Nanobody variants against a Bacillota gamma-glutamylcyclotransferase

A helical glutamate, contacted by both CDR1 and CDR3 of the starting nanobody, was the most distinctive residue of the site on the target, gamma-glutamylcyclotransferase from Bacillota. All structures and outcomes were computed, with binding judged from predicted interfaces rather than measured.

Target sequence: MMKMKTKIYIAYGSNMDERQMAFRCPEAELLGTGLLEGWRLMFKGSKTGAYATIEKEKGLTVPILLWRISEKDEERLDRYEGFPSFYYKRTIQATRTGANDEDLGKTRGMVYIMHEERKLGVPSIHYLEVLAKAYEKFGFDEEILGEAYDYSDREPEKVPPESLPCLW

Starting nanobody (VHH) sequence: EVQLVESGGGVVQPGGSLRLSCAASGFTGDKRQMYWYRQAAGIERELIASILRTGSTAYVDSVKGRFTISRDNSENTMYLQMNSLRAEDTGLYYCAAPAKVGGKYRRYWGQGTLVTVSS

Structure prediction before any mutation:
């Protein structure tokens, strides 16, 4: 019997909304919650608005959901995320967490990351509310969203912008 | 016993001002992120302003320049100064804040204070 290939997908953005994820990836199964240790949540702009991304940052964490997805689900996500031009993919380590935030061990999962040369930008209040509702549902620390917003609202002239053109 | 209590709502004419207060009790720790939401009849509750642990503030576009969120030095009370009020600002105003209780972060809500803007 041939088994269909699946993988673990790490969601830190709008795909933490179970209804949106069910629409985007009909075969996905929620596996649980977790943490990305050594990563910073932030928001970066595009011509359609600012969206969540992550970059390595020692001492910080990002709360996440872990999904089991099919190959078809991954193809659908690639289109939604604008892979490879808007987001790229990596396989990274996550810590699984239990109902009381206990460490349930490590796992590896695929994650979408926005290209690092993208400029910081603030998301719409609607996009923030999607993330905040998921944070409330799963008991995540909402101050991480506030810190990400504050970090992303930095003045461009203080951090020299990359001059390369980006199609966003 | 985490508790949030709003006050300061009332009836005001268009162009008028109101100051809402949110008294917090039973929270542990120092500064915290706090929010104001509003709910008009038949509409889902909407985030309109937030104040971060650092003191940074954020607003929805419809209230920018008219509403100011702040908090006292004791950080027991958060305020929403509402100026240049409009009929569409009518609604029930809630404060909210996250807190860690029993090892888990949860969002706590007040009961709301009513703001009516009418001529």
């Amino acid at each position: 019997m041939m088994k269909m290939k699946t993988k673990i997908y790490i969601a830190y953005g709008s795909n933490m909304d179970e209804r949106q994820m069910a629409f985007r990836c009909p075969e996905a199964e929620l596996l649980g919650t977790g943490l990305l240790e050594g990563w910073r949540l932030m928001f970066k702009g595009s011509k359609t608005g600012a969206y969540a991304t992550i970059e390595k940052e020692k001492g910080l964490t990002v709360p996440i959901l872990l999904w089991r997805i099919s190959e078809k689900d991954e193809e659908r996500l690639d289109r939604y995320e604008g892979f490879p031009s808007f987001y790229y993919k990596r396989t990274i380590q996550a810590t699984r967490t239990g109902a009381n935030d206990e460490d349930l061990g490590k796992t590896r999962g695929m994650v979408y990351i926005m290209h690092e040369e993208r400029k910081l930008g603030v998301p719409s209040i609607h996009y923030l509310e999607v993330l905040a509702k998921a944070y409330e549902k799963f008991g995540f620390d909402e101050e991480i969203l506030g810190e990400a917003y504050d970090y992303s609202d930095r003045e461009p002239e203080k951090v020299p912008p990359e001059s390369l053109p980006c199609l966003w | 016993e985490v508790q949030l209590v709003e006050s300061g709502g009332g009836v005001v004419q268009p162009g008028g001002s109101l100051r809402l207060s949110c008294a917090a009790s039973g929270f542990t720790g120092d500064k915290r992120q706090m929010y104001w939401y509003r709910q008009a009849a038949g509409i889902e509750r909407e985030l309109i302003a937030s104040i971060l642990r650092t003191g940074s503030t954020a607003y929805v576009d419809s209230v920018k320049g008219r509403f100011t969120i702040s908090r006292d030095n004791s950080e027991n009370t958060m305020y929403l100064q509402m100026n240049s009020l409009r009929a569409e600002d009518t609604g029930l105003y809630y404060c909210a804040a996250p807190a860690k209780v029993g090892g888990k972060y949860r969002r706590y809500w007040g009961q709301g204070t009513l703001v009516t803007v009418s001529s």

Residues were numbered sequentially along each chain, without an antibody numbering scheme. The glutamate, target E142, lay on an acidic surface that also included E136, E143 and D150. The binder's CDR2 covered the target helix from E143 to D150, its CDR3 reached the target loops around A99 and F140, and its framework met target I125 and E129. Each mutant was made from and compared with the working design, the best variant up to that point.

The S56F mutation replaced a CDR2 serine that formed a hydrogen bond with target D150. The mutant came out far behind the starting design in the prediction. It could not be placed reliably on the target, so the phenylalanine's contacts were unknown. A rigid, nonpolar ring was probably a poor neighbour for a carboxylate that had previously had a polar partner.

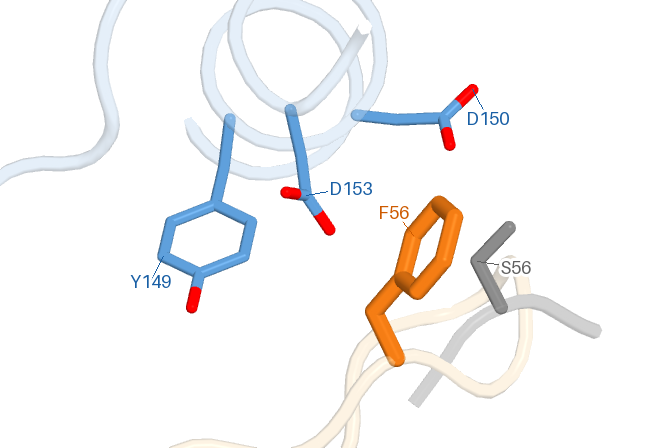
S56F with target Y149, D150 and D153, showing the old side chain in gray, the new one in orange and target residues in blue. These views use one predicted model apiece and draw its polar contacts as dashes; the description keeps to bonds found in a majority of the models.

In CDR3, Y105 rested against target F140 and D141 and was changed to aspartate. Y105D was predicted to bind far worse, and no dependable model of the complex emerged. The mutation removed a broad aromatic surface and introduced a negative charge near target D141, either of which could have disfavored the interaction.

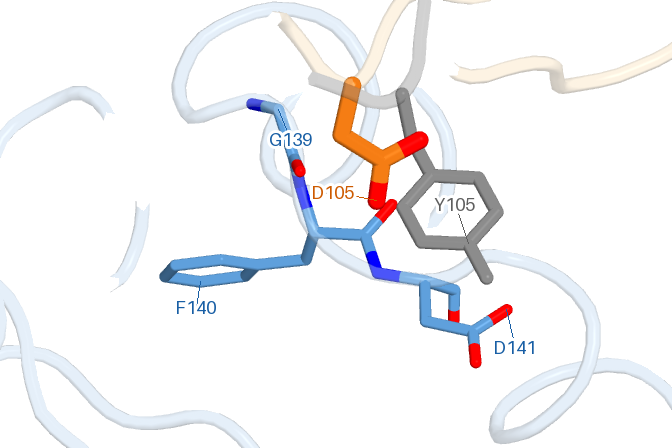
Y105D with target G139, F140 and D141.

G103T added a side chain to a CDR3 glycine that only grazed target D101. The modelled interface improved greatly, and this mutant became the working design. The threonine lay against D101 and hydrogen-bonded to it, while binder K104 also gained contact with that aspartate. The hydroxyl likely gave CDR3 an attachment to this target loop, and replacing glycine may also have reduced backbone flexibility.

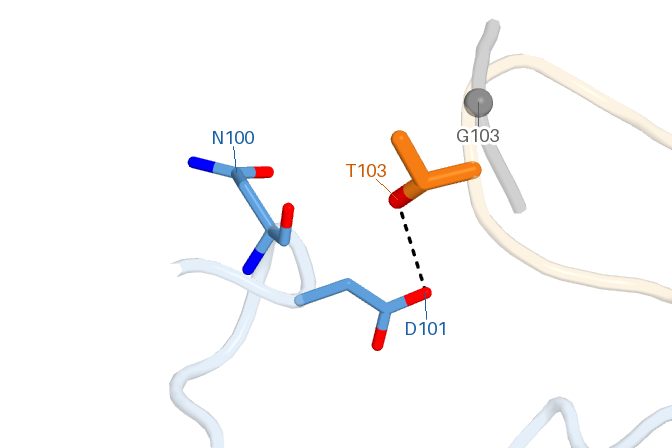
G103T beside target N100 and D101.

P98L exchanged the CDR3 proline lying against target E142 for leucine. This mutation was predicted to be strongly deleterious. Leucine still touched E142, and binder K104 and Y105 gained contacts around target G139 and D141. However, binder Q33 lost its hydrogen bonds to target E142 and E143, and binder Y35 lost its bond to E142. The compact proline may have held CDR3 in a shape that let CDR1 sit closely on the helix.

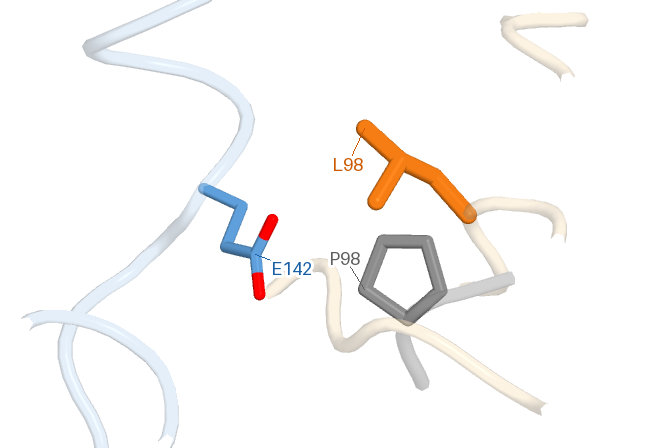
P98L next to target E142.

The CDR2 residue L52, which covered target G146 and Y149, was replaced by aspartate. L52D fell far behind the working design in the prediction, and its position on the target was uncertain. A helical glycine leaves room for a nonpolar side chain to approach, and leucine appeared to use that space. Aspartate presumably filled it poorly while bringing negative charge to an already acidic helix.

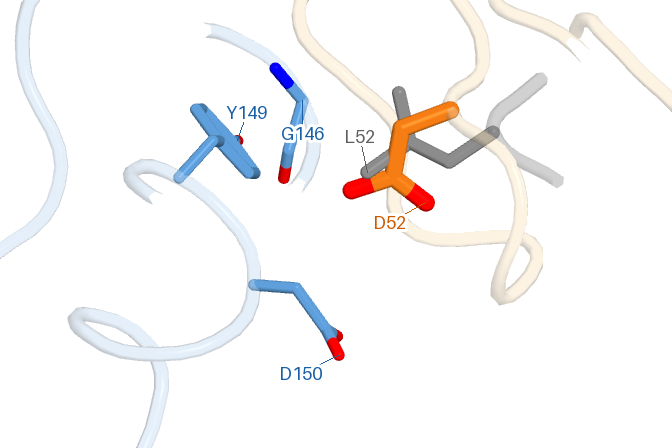
L52D with target G146, Y149 and D150.

Y35N shortened a CDR1 residue that hydrogen-bonded to target E142. The change was predicted to be neutral and was not retained. Asparagine made no consistent contact with the target, binder Q33 lost its bond to the E142 backbone, and binder R107 traded close packing against E142 for a salt bridge with target E136. The tyrosine's hydrogen bond thus appeared dispensable, perhaps because the new charge pair compensated.

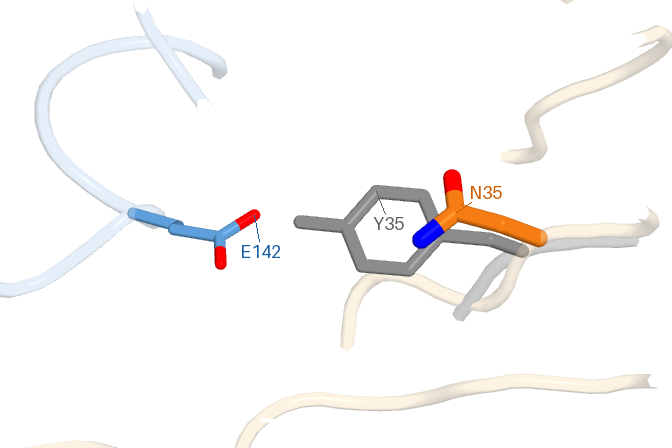
Y35N and target E142.

S56K put lysine in place of the CDR2 serine bonded to target D150. Predicted binding was essentially unchanged, so serine stayed. The lysine lay along D150 and formed salt bridges with it and with target D153, gains possibly offset by the cost of desolvating and ordering a long side chain. Together with S56F, this suggested that a larger residue could fit here if it was flexible and complemented the nearby acids.

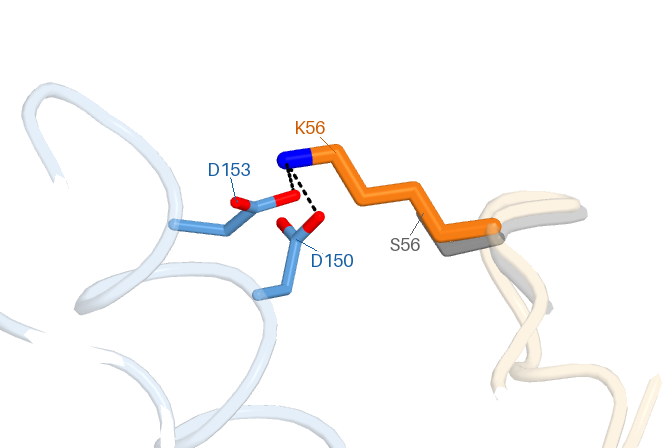
S56K beside target D150 and D153.

P98K introduced a positive charge at the CDR3 proline that contacted target E142. The mutant was predicted to bind much worse and had no well-defined placement on the target. Opposite charge was evidently insufficient at this position. As with leucine, the likely cause was added bulk or loss of the proline's backbone constraint, and these mutants did not separate the two.

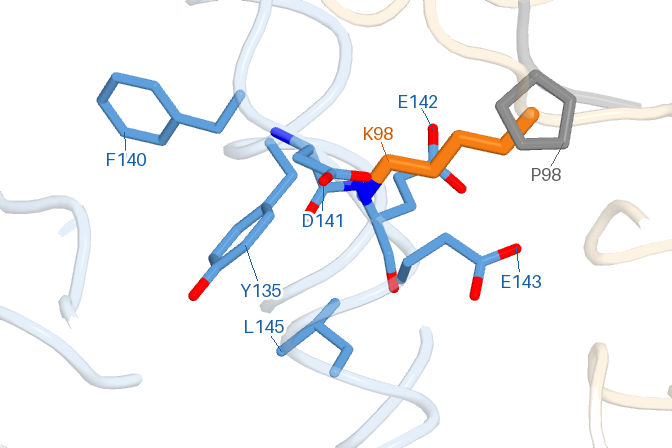
P98K overlaid on the earlier design's pose, with target Y135, F140, D141, E142, E143 and L145.

Y105I altered the CDR3 tyrosine, which in the working design lay against target F140 and D141, hydrogen-bonded to D141 and shared a backbone hydrogen bond with target G139. The modelled interface deteriorated sharply, leaving no trustworthy geometry to inspect. Because uncharged isoleucine, like aspartate, was poorly tolerated, repulsion alone could not explain both results. The position more likely depended on the tyrosine's flat ring, its hydroxyl or both.

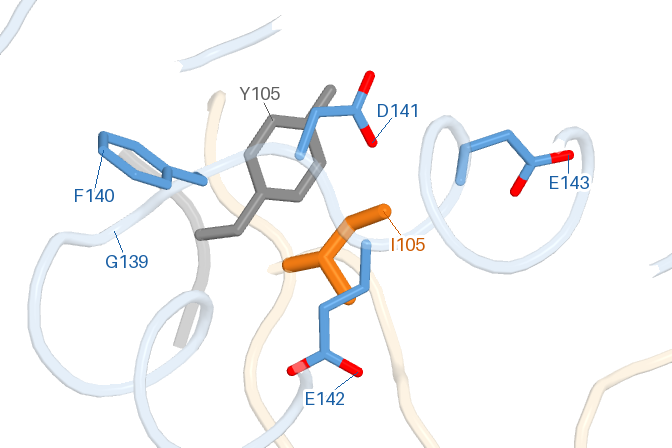
Y105I with target G139, F140, D141, E142 and E143.

T54S removed a methyl group from a CDR2 threonine that hydrogen-bonded to target D150. This mutant came out ahead in the prediction, and T54S joined G103T in the working design. Serine kept the bond to D150, and the backbone of binder R107 gained a hydrogen bond to target E136. The local contacts did not explain the gain, although the smaller residue may have allowed a subtle shift of the binder.

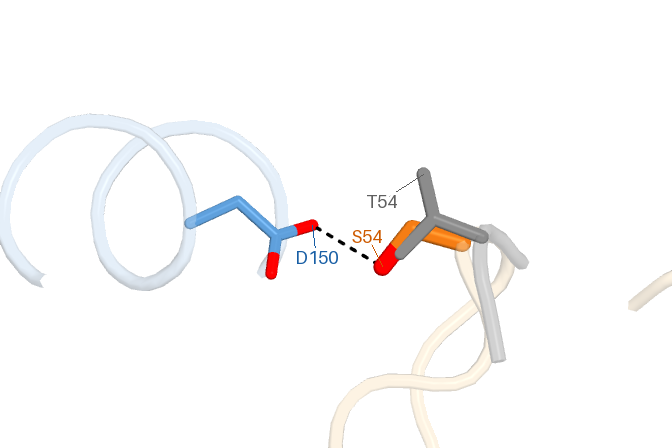
T54S next to target D150.

A58I enlarged a CDR2 alanine that touched target Y149. The mutation was predicted to be beneficial and was carried forward with G103T and T54S. Isoleucine maintained the contact with Y149 and also reached target I125. Its branched hydrocarbon side chain probably filled space between them, extending the nonpolar patch where binder L47 and V60 already met I125.

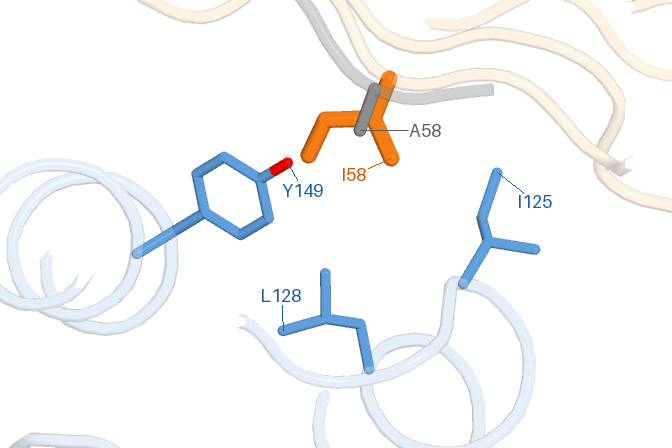
A58I with target I125, L128 and Y149.

In the working design, R107 of CDR3 formed salt bridges with target E129 and E142 and lay against E136 and E142. Its replacement in R107Y was predicted to weaken binding greatly. Tyrosine still touched E136 and E142 and hydrogen-bonded to the latter, but the salt bridges disappeared, as did the contacts of binder Y37 with target E129. This cluster of glutamates seemed to need a countercharge that a neutral ring could not supply.

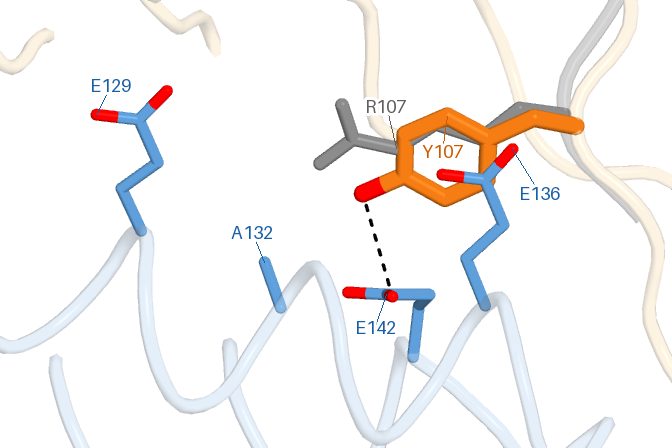
R107Y among target E129, A132, E136 and E142.

Y35D substituted aspartate for the CDR1 tyrosine bonded to target E142. The mutant came out behind in the prediction. Its new carboxylate sat close to that of E142, binder Q33 lost its bond to the E142 backbone, and binder Y37 lost contact with target E129, although binder R107 gained a salt bridge with target E136. Since the similarly sized asparagine had been tolerated, charge repulsion was the most plausible cause.

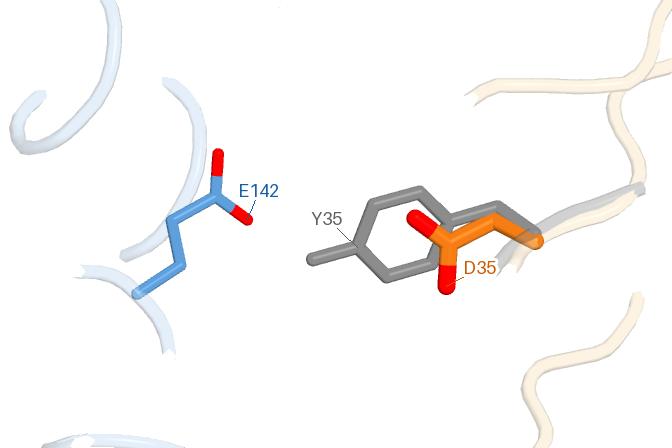
Y35D and target E142.

I58Y placed an aromatic ring where the CDR2 isoleucine contacted target I125 and Y149. The modelled interface deteriorated, and isoleucine was kept. Tyrosine touched both residues and additionally reached target L128, so wider contact did not translate into better predicted binding. Across alanine, isoleucine and tyrosine, the patch appeared best matched by an aliphatic side chain of intermediate size.

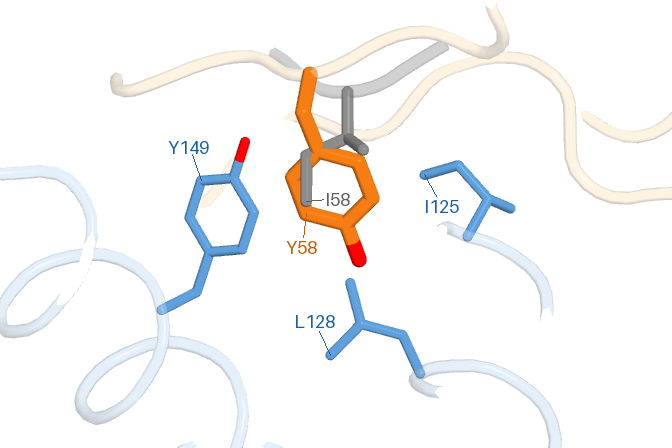
I58Y with target I125, L128 and Y149.

K31H changed a CDR1 lysine that made only marginal contact with target E143. The mutant finished about level with the working design in the prediction and was not adopted. Histidine had no persistent partner on the target, consistent with a peripheral position where the lysine's charge had contributed little.

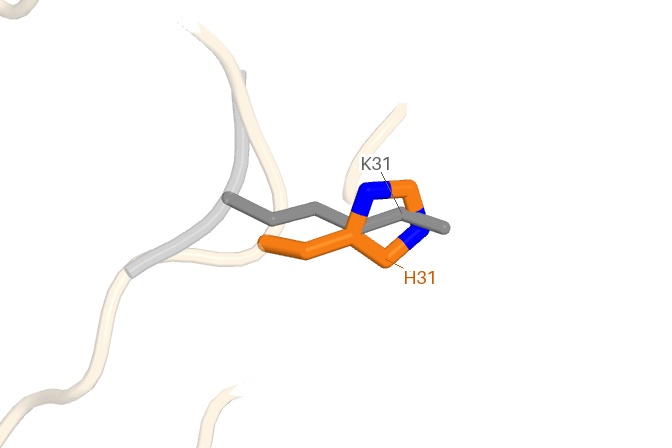
K31H, with no target residue near enough to be drawn.

Y59L replaced a CDR2 tyrosine that brushed target I125. Its predicted effect was neutral, and the working design kept tyrosine. Leucine made similarly faint contact with I125. Unlike neighbouring position 58, this position probably engaged the target too little for the exchange to matter.

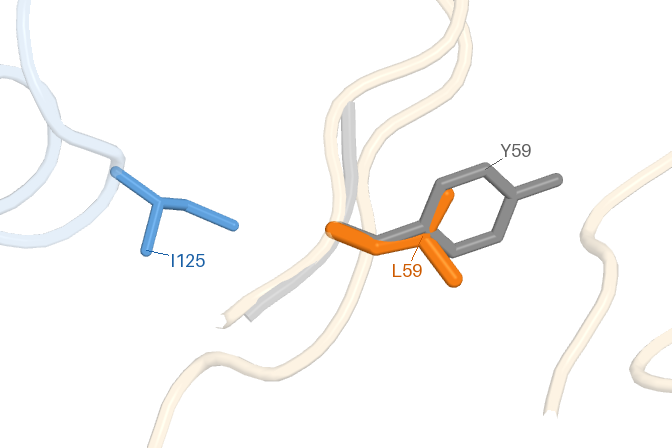
Y59L and target I125.

R107K substituted lysine for the CDR3 arginine that paired with target E129 and E142 and also touched E136. The mutant was predicted to bind about equally well, and arginine was retained. Lysine lay against E136 and formed salt bridges with E136 and E142. Set beside R107Y, this implied that positive charge mattered more than the arginine's shape or the exact glutamates it paired with.

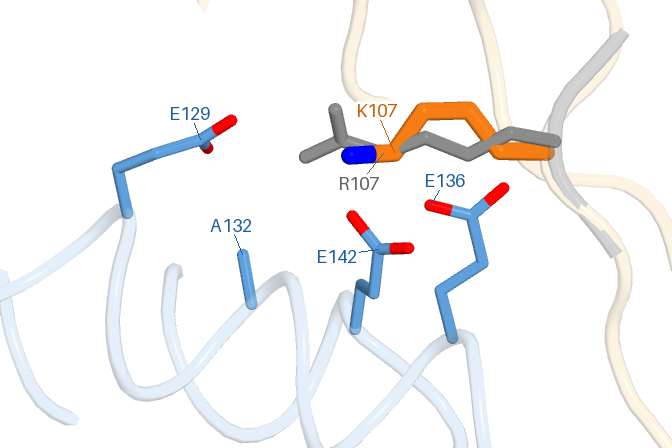
R107K among target E129, A132, E136 and E142.

The best design overall carried G103T, T54S and A58I. It came out far ahead of the starting design in the prediction, and its interface was modelled with confidence.

Final sequence: EVQLVESGGGVVQPGGSLRLSCAASGFTGDKRQMYWYRQAAGIERELIASILRSGSTIYVDSVKGRFTISRDNSENTMYLQMNSLRAEDTGLYYCAAPAKVGTKYRRYWGQGTLVTVSS

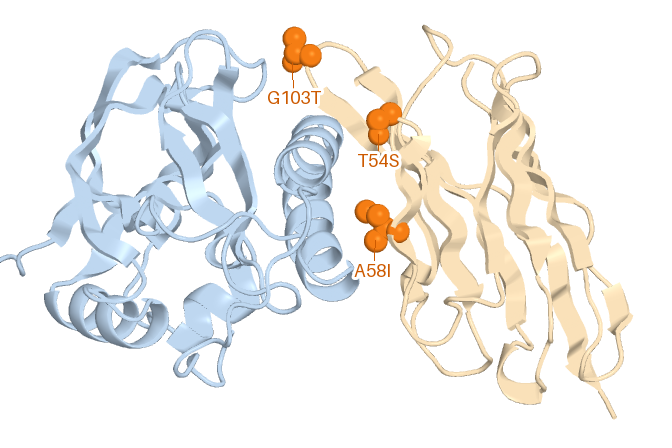
The whole final complex, with the target in pale blue, the binder in pale orange and side chains differing from the start as orange spheres.

Taken together, the predictions favored a binder that met this acidic surface with well-placed hydroxyls, positive charge and closely fitted nonpolar groups. In CDR3, they favored proline at 98 against target E142, threonine at 103 against target D101, tyrosine at 105 over target F140 and D141, and arginine or lysine at 107 among the glutamates. In CDR2, they favored leucine at 52 over target G146 and Y149, isoleucine at 58 between target I125 and Y149, and partners for target D150, namely serine at 54 and serine or lysine at 56. Binder Q33, Y37, L47, R53 and V60 also contacted the target but were not varied, while positions 31, 35 and 59 each tolerated a substitution.

The predictions disfavored aspartate at binder positions 35, 52 and 105, all near target carboxylates, and the aromatic residues tried at 56, 58 and 107. They also weighed against replacing P98 or Y105. Adding lysine at 56 or 98 brought no predicted benefit, so matching the target's charge appeared useful only where the side chain also suited the local geometry.